The starting design was a 92-residue minibinder set against a pyridoxamine 5'-phosphate oxidase family protein from the Terrabacteria group. All structures and effects described here were predicted, and none rests on a binding measurement.

Target sequence: MELNVDDFIETVRTEEIMFLATAAGDEVSVRPVSPLMGEGNVVYFYTSKDSRKYRQMKENPVAAFVIGAAGRYQAEGTVRFLGSVFSEENEELNGQYRAKYRGAFEEAAPGEDMESNEFIAFDLKTLKGWIFDTENPEIPIGKGELTFA

Starting binder sequence: GFDEVERLVDKARQVLRTMSPAALPYAERIFELAKRLPSLSEDERLRLATFILHKVINSFDGSDDPEEDIEKIRAALDQFERLLDAAEAAAS

Backbone model:
């Protein structure tokens, strides 16, 4: 039984919350981020370069996430840093992100440094998820796994 | 539609309730502020509901100092209220 990659892609397209796990040495942490599905098995999100998760990812680019109802999909992979969300190079990605998340990167709150926000690309390496019977989709019949080059 | 706006608001409150007991008062503040959304256009309702969900999600960093995340959440709620004020003024 194989995972349906198209269902994973649609899950990322429709979900606003992805729980991201990062680590550096013995320090592990988990928190929500807002995903954007890219091409080539890439999931984008952003974070401040002043954040704990950013520091952890700089030290160790290996990360994992869970997305979808009841933890439908679990992914492992590595992150790449794409620079400021406002850079010219990221103009198209910024537009795509704001199309999904209206209001993203708008007016800063007091004390907020909007220019510290950077796009991060998550390159999928493994994807695991629940497999359901098409006739009884409420109960999983197994668990699937895919590995990406 | 109104179902999508309610979904987004409920999700923002759920994130707060899930992530920290210190964030519970802000989940209630979102509920109270969201009572002002029905008076706005559909576009403004969707924009503001998406805004608050997005800001709440991205306020958590898994910090050992829970007050740092809470300060970001408080600031996000203050900003949400300012955006409500501006949207209401523009509609008048």
């Amino acid at each position: 039984m194989e995972l349906n990659v198209d269902d994973f892609i649609e899950t990322v397209r429709t979900e606003e919350i992805m729980f991201l796990a990062t680590a550096a040495g013995d320090e592990v942490s988990v928190r929500p981020v807002s995903p954007l599905m890219g091409e080539g098995n890439v999931v984008y999100f952003y974070t401040s370069k002043d954040s704990r998760k950013y520091r952890q990812m700089k030290e160790n680019p290996v990360a994992a996430f869970v997305i979808g109802a009841a933890g439908r999909y679990q992914a492992e992979g590595t992150v790449r840093f794409l620079g400021s969300v406002f850079s010219e190079e990221n103009e198209e990605l910024n537009g795509q992100y704001r199309a999904k998340y209206r209001g993203a990167f708008e007016e800063a709150a007091p004390g907020e440094d909007m220019e510290s926000n950077e796009f991060i690309a998550f390159d999928l390496k493994t994807l695991k998820g629940w497999i359901f019977d098409t006739e009884n989709p409420e109960i999983p019949i197994g668990k699937g796994e895919l590995t990406f080059a | 539609g109104f179902d999508e706006v309610e979904r987004l608001v409920d999700k923002a409150r759920q994130v707060l309730r899930t992530m920290s007991p210190a964030a519970l008062p802000y989940a209630e503040r979102i509920f109270e502020l969201a009572k002002r959304l029905p008076s706005l256009s559909e576009d403004e309702r969707l924009r503001l509901a998406t805004f608050i969900l997005h800001k709440v999600i991205n306020s958590f960093d898994g910090s050992d100092d829970p007050e740092e995340d809470i300060e970001k959440i408080r600031a996000a709620l203050d900003q949400f209220e300012r955006l409500l004020d501006a949207a209401e003024a523009a509609a008048s």

The binder docked mainly through helices 1 and 3. On helix 1, R7 and K11 formed salt bridges with an acidic target loop carrying E15 and E16. The binder's V15, M19, I57 and F60 lay against a nonpolar patch formed by the target's I17, P32 and V33. Along helix 3, H54 and N58 hydrogen-bonded to the target's Y46 and S34, respectively. The following binder loop reached the target's R52 and K53, and Q79 on helix 4 met the target loop around E107. Each round tested a mutation on the baseline, the best design up to that point.

Round 1 tested V15→A on helix 1, which ranked lower than the starting design. Valine had rested against the target's I17, whereas alanine scarcely reached it. The shorter side chain probably left this nonpolar surface poorly covered, and a new hydrogen bond from the binder's N58 to the target's Y46 did not make up the difference.

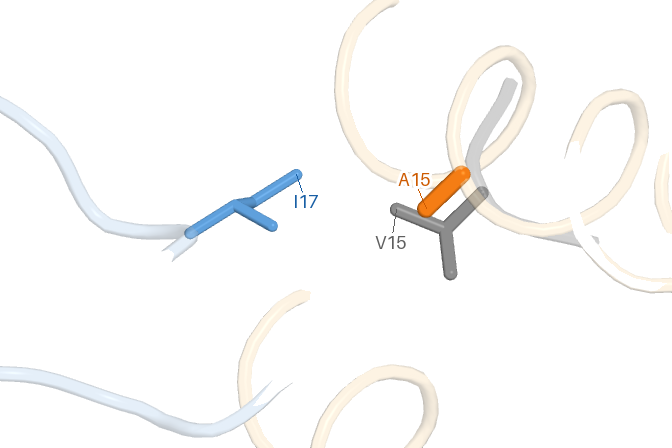
V15→A beside the target's I17, with the old side chain in gray, the new one in orange and target residues in blue. The close-ups each come from a single predicted structure, whose polar contacts are dashed; the text follows the consensus of the predictions, so the two can differ.

In round 2, Q79→H on helix 4 left predicted affinity about the same. Glutamine had hydrogen-bonded to the backbone of the target's E107 and touched A109, while histidine leaned against E107 and A108. The hydrogen bond appeared to be replaceable, but the exchange brought no advantage and was not kept.

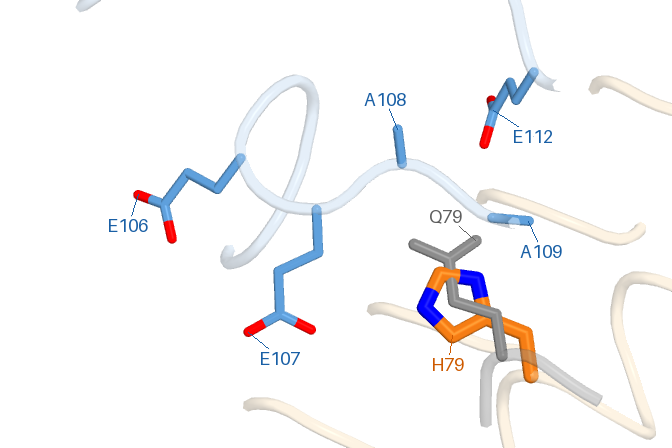
Q79→H with the target's E107, A108 and A109.

The round 3 mutation, I57→Y on helix 3, was predicted to diminish binding sharply. Isoleucine had fitted against the target's E16, I17, P32 and V33, of which tyrosine retained only I17. The binder shifted, losing the salt bridges from its R7 to the target's E16 and from its K11 to the target's E15, although its loop gained hydrogen bonds. The aromatic ring was probably too large for the site.

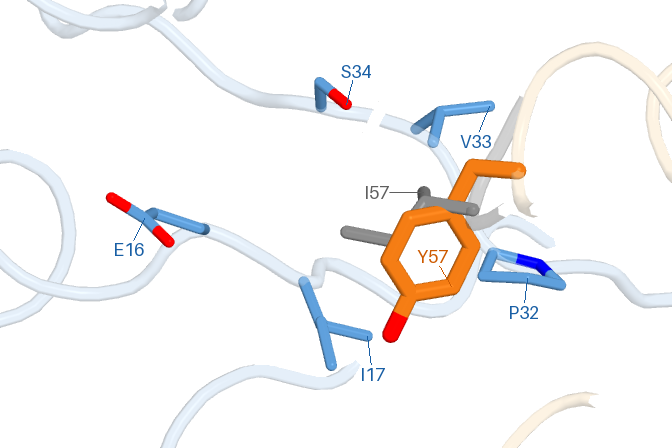
I57→Y with the target's E16, I17, P32 and V33.

With R7→N on helix 1 in round 4, predicted affinity decreased. Arginine had formed a salt bridge with the target's E16, but the shorter, neutral asparagine made no lasting contact. The binder's E4 was no longer close to the like charge of E16, yet any relief seemed to be outweighed by the lost charge pairing. The binder's D61 also lost its hydrogen bond to the target's K53 backbone.

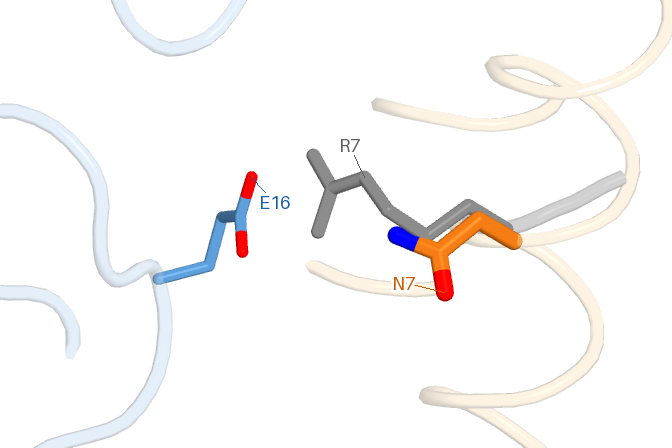
R7→N near the target's E16.

Round 5 introduced K11→V, one turn further along helix 1, and the design ranked far lower. Lysine had paired its positive charge with the target's E15 and E16 while also lying against I17. Valine preserved only the I17 contact. Although the binder's L8 now touched the target's E16, nonpolar contact appeared to be a poor substitute for the salt bridges.

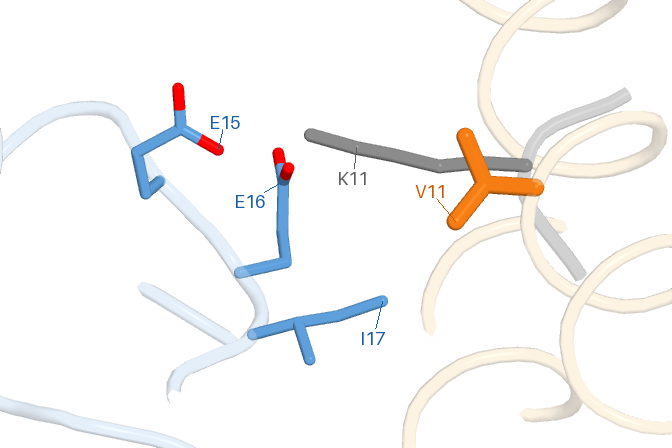
K11→V with the target's E15, E16 and I17.

K11→W, in round 6, underperformed in silico by a wide margin. Tryptophan likewise touched the target's I17 and offered no charge to E15 or E16. The binder's V15 and M19 also came away from the target's I17 and P32, respectively. Since a small and a large hydrophobic residue both fared badly, the missing positive charge was the likeliest common cause.

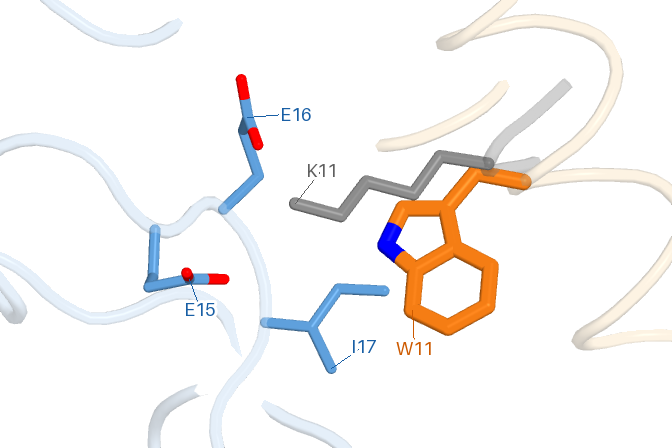
K11→W with the target's E15, E16 and I17.

In round 7, I57→V was predicted to boost binding and became part of the baseline. Valine, one methylene group smaller, kept the contacts with the target's I17, P32 and V33 and gave up the one with E16. The binder's H54 gained a hydrogen bond to the target's S34, while its K11 lost touch with the target's I17. Together with the tyrosine result, this suggested a tight site in which a compact side chain let helix 3 settle more favorably.

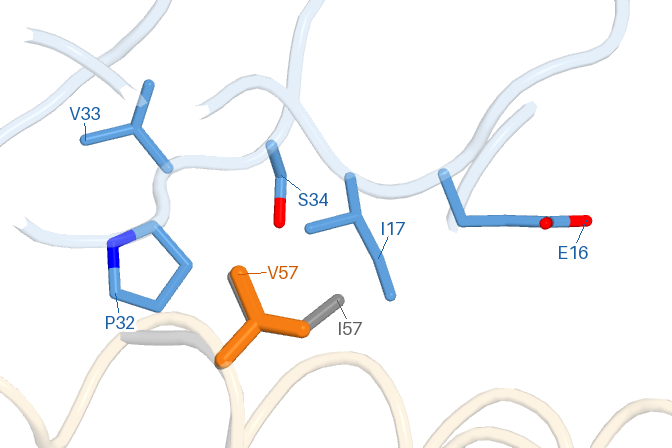
I57→V with the target's E16, I17, P32, V33 and S34.

Round 8 made the mutation T50→S on helix 3, with no appreciable change in rank. Threonine had rested on the target's Y101 and R102, whereas serine, which lacks its methyl group, hydrogen-bonded to the R102 backbone. The polar gain may have balanced the lost packing, and threonine stayed.

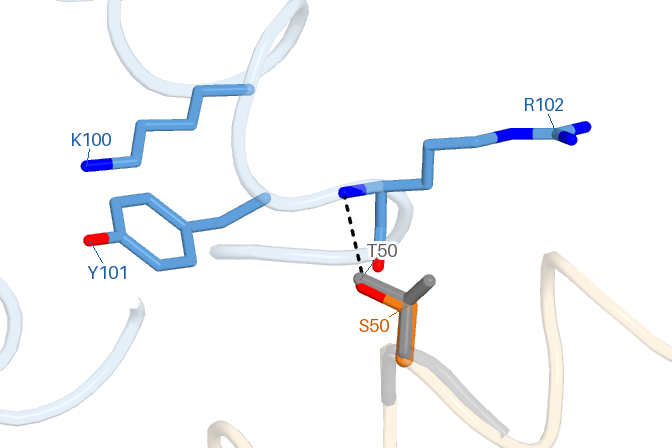
T50→S with the target's Y101 and R102.

N58→Q on helix 3 performed on a par with the baseline in silico in round 9. In the baseline, asparagine hydrogen-bonded to the target's S34 and Y46. The longer glutamine still lay against Y46 but bonded to its backbone and released S34. The amide apparently had more than one workable arrangement here, and the mutation was not adopted.

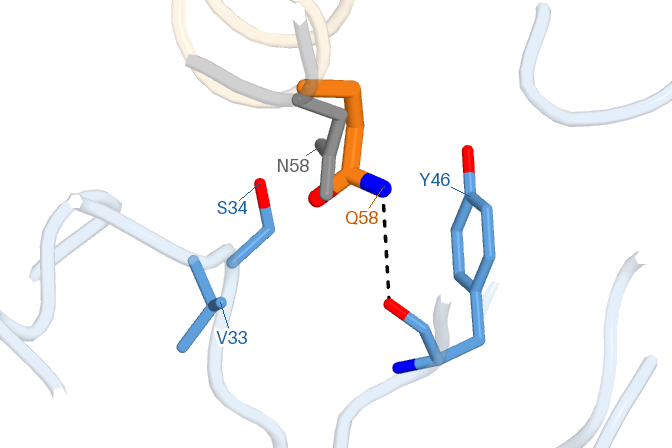
N58→Q with the target's S34 and Y46.

For round 10 the mutation was Q79→A, and predicted affinity was essentially unchanged. Alanine still touched the target's A109 but could not make the side-chain hydrogen bond to the E107 backbone. As histidine had also dispensed with that bond at no evident cost, it probably contributed little. Glutamine was retained.

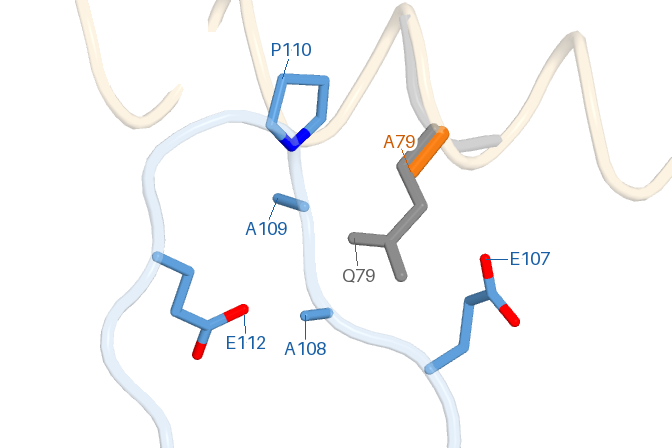
Q79→A with the target's E107, A108 and A109.

In round 11, L8→K on helix 1 ranked level with the baseline. Leucine had lain against the target's E16, and lysine formed a salt bridge with it. However, the binder's K11 lost its own bridge to that glutamate, and the binder's D61 and G62 lost hydrogen bonds to the target's R52. The added charge seemed to displace an existing pairing rather than supplement it, and it was not carried forward.

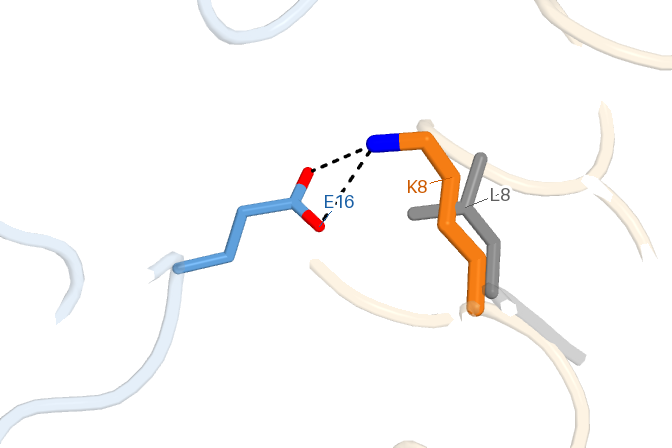
L8→K beside the target's E16.

Round 12 tested G62→Y in the loop after helix 3, a mutation predicted to diminish binding. The glycine backbone had hydrogen-bonded to the target's R52, which tyrosine only grazed. The neighboring binder residue D61 also lost its bond to the target's K53 backbone. Glycine can adopt backbone angles that are unfavorable for other residues, so the loop may have needed it to hold its shape.

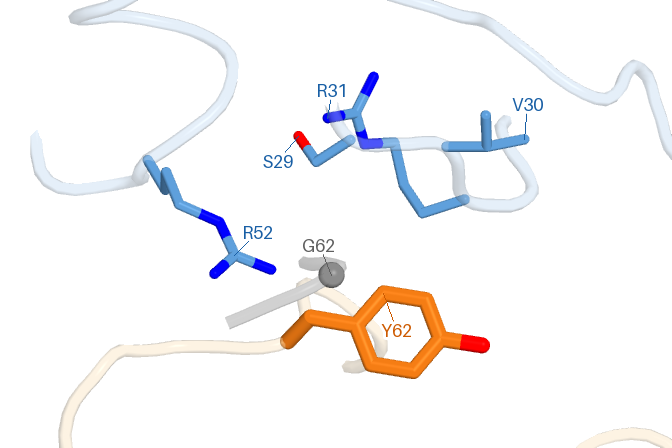
G62→Y with the target's R31 and R52.

V57→W, in round 13, ranked far below the baseline. Valine had nestled against the target's I17, P32 and V33, but with tryptophan the binder could not be placed reliably, so no new contacts could be assigned. The result was consistent with a size limit at this position, where valine ranked above isoleucine and both aromatic residues did poorly.

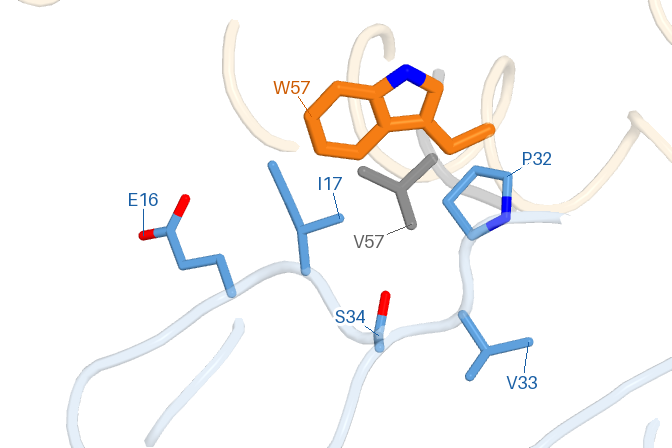
V57→W with the target's I17, P32 and V33.

The loop mutation D61→N in round 14 had little effect on predicted affinity. Aspartate had formed a salt bridge with the target's K53 and hydrogen bonds to the R52 and K53 backbone. Neutral asparagine hydrogen-bonded to K53 and made a backbone-to-backbone bond with R52. The binder's F60 gained a backbone bond to the target's K53, while its G62 and D64 lost their polar links to the target's R52. These changes appeared to cancel, and aspartate remained.

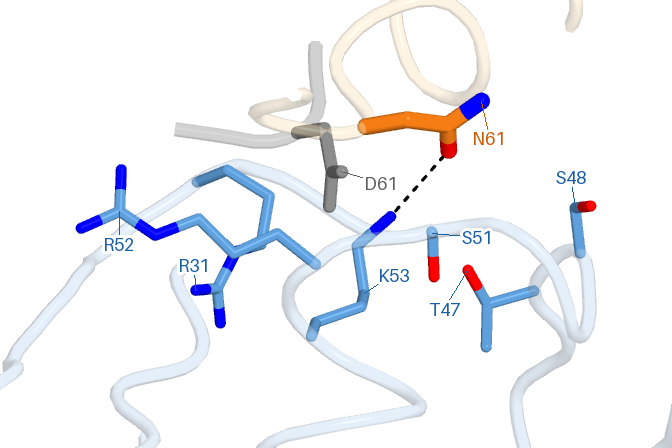
D61→N with the target's S51, R52 and K53.

In round 15, V15→L outperformed the baseline in silico and was carried forward. Valine had touched only the target's I17, whereas the longer leucine also reached F19 and P32. The binder's K11 regained contact with the target's I17, although its D61 lost some contact with the target's R52 and K53. Given the decline seen with alanine, fuller coverage of the nonpolar patch was the probable source of the gain.

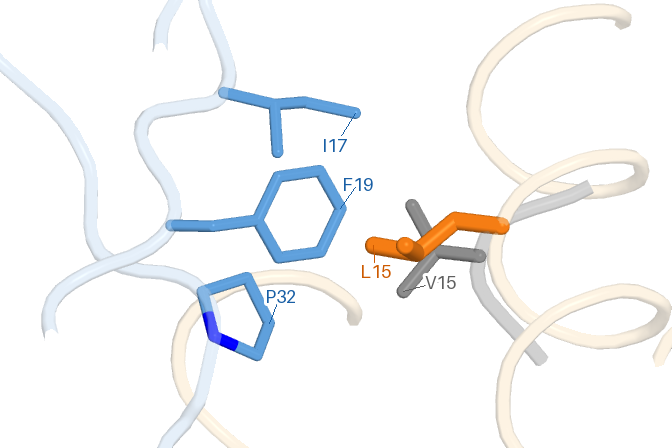
V15→L with the target's I17, F19 and P32.

Round 16 applied N58→Q to the baseline now containing L15, and the two ranked about equally. This time glutamine kept the hydrogen bond to the target's S34 and still lay against Y46, but no longer bonded to it. The binder's H54 also lost contact with the target's Y97. The longer amide again offered no predicted benefit, so asparagine stayed.

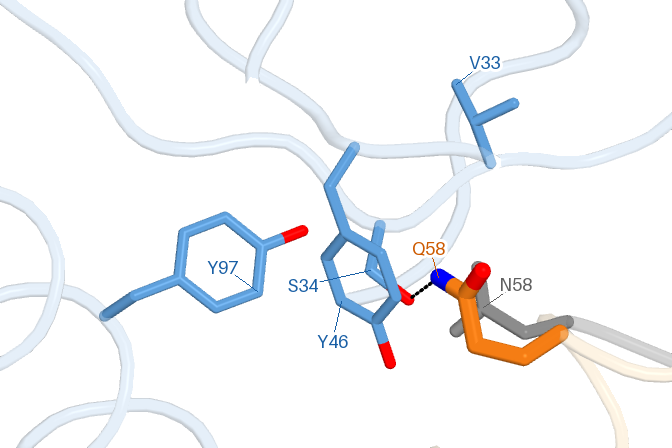
N58→Q with the target's S34, Y46 and Y97.

The best design overall was the one from round 15, which combined I57→V and V15→L. It ranked far higher than the starting design, and its interface was predicted with confidence.

Final binder sequence: GFDEVERLVDKARQLLRTMSPAALPYAERIFELAKRLPSLSEDERLRLATFILHKVVNSFDGSDDPEEDIEKIRAALDQFERLLDAAEAAAS

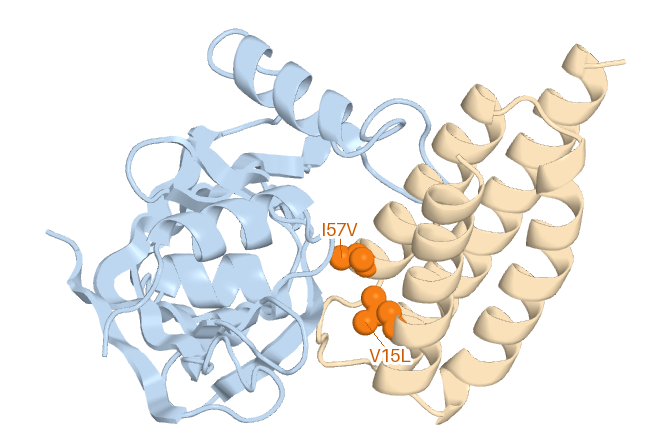
The whole final complex, with the target in pale blue, the binder in pale orange and the side chains that differ from the start as orange spheres.

For this target, the predictions favored closely fitted aliphatic side chains on the patch formed by I17, F19, P32 and V33. Binder position 15 did best with the reach of leucine, and position 57 with the compactness of valine. Beside the patch, the target's E15 and E16 called for long, positively charged side chains at binder positions 11 and 7, while a further lysine at position 8 added nothing. Glycine was preferred to tyrosine at binder position 62, where the backbone met the target's R52.

The binder's H54 lay among the target's Y46, Y97 and Y101 and hydrogen-bonded to S34 and Y46, but it was never varied, so its importance remained untested. Binder positions 50, 58 and 61 accepted similar polar residues, and position 79 tolerated both histidine and alanine. The changes that the predictions disfavored were aromatic bulk at binder positions 57 and 62, shortening position 15 to alanine, and removing the positive charge at position 7 or, above all, position 11.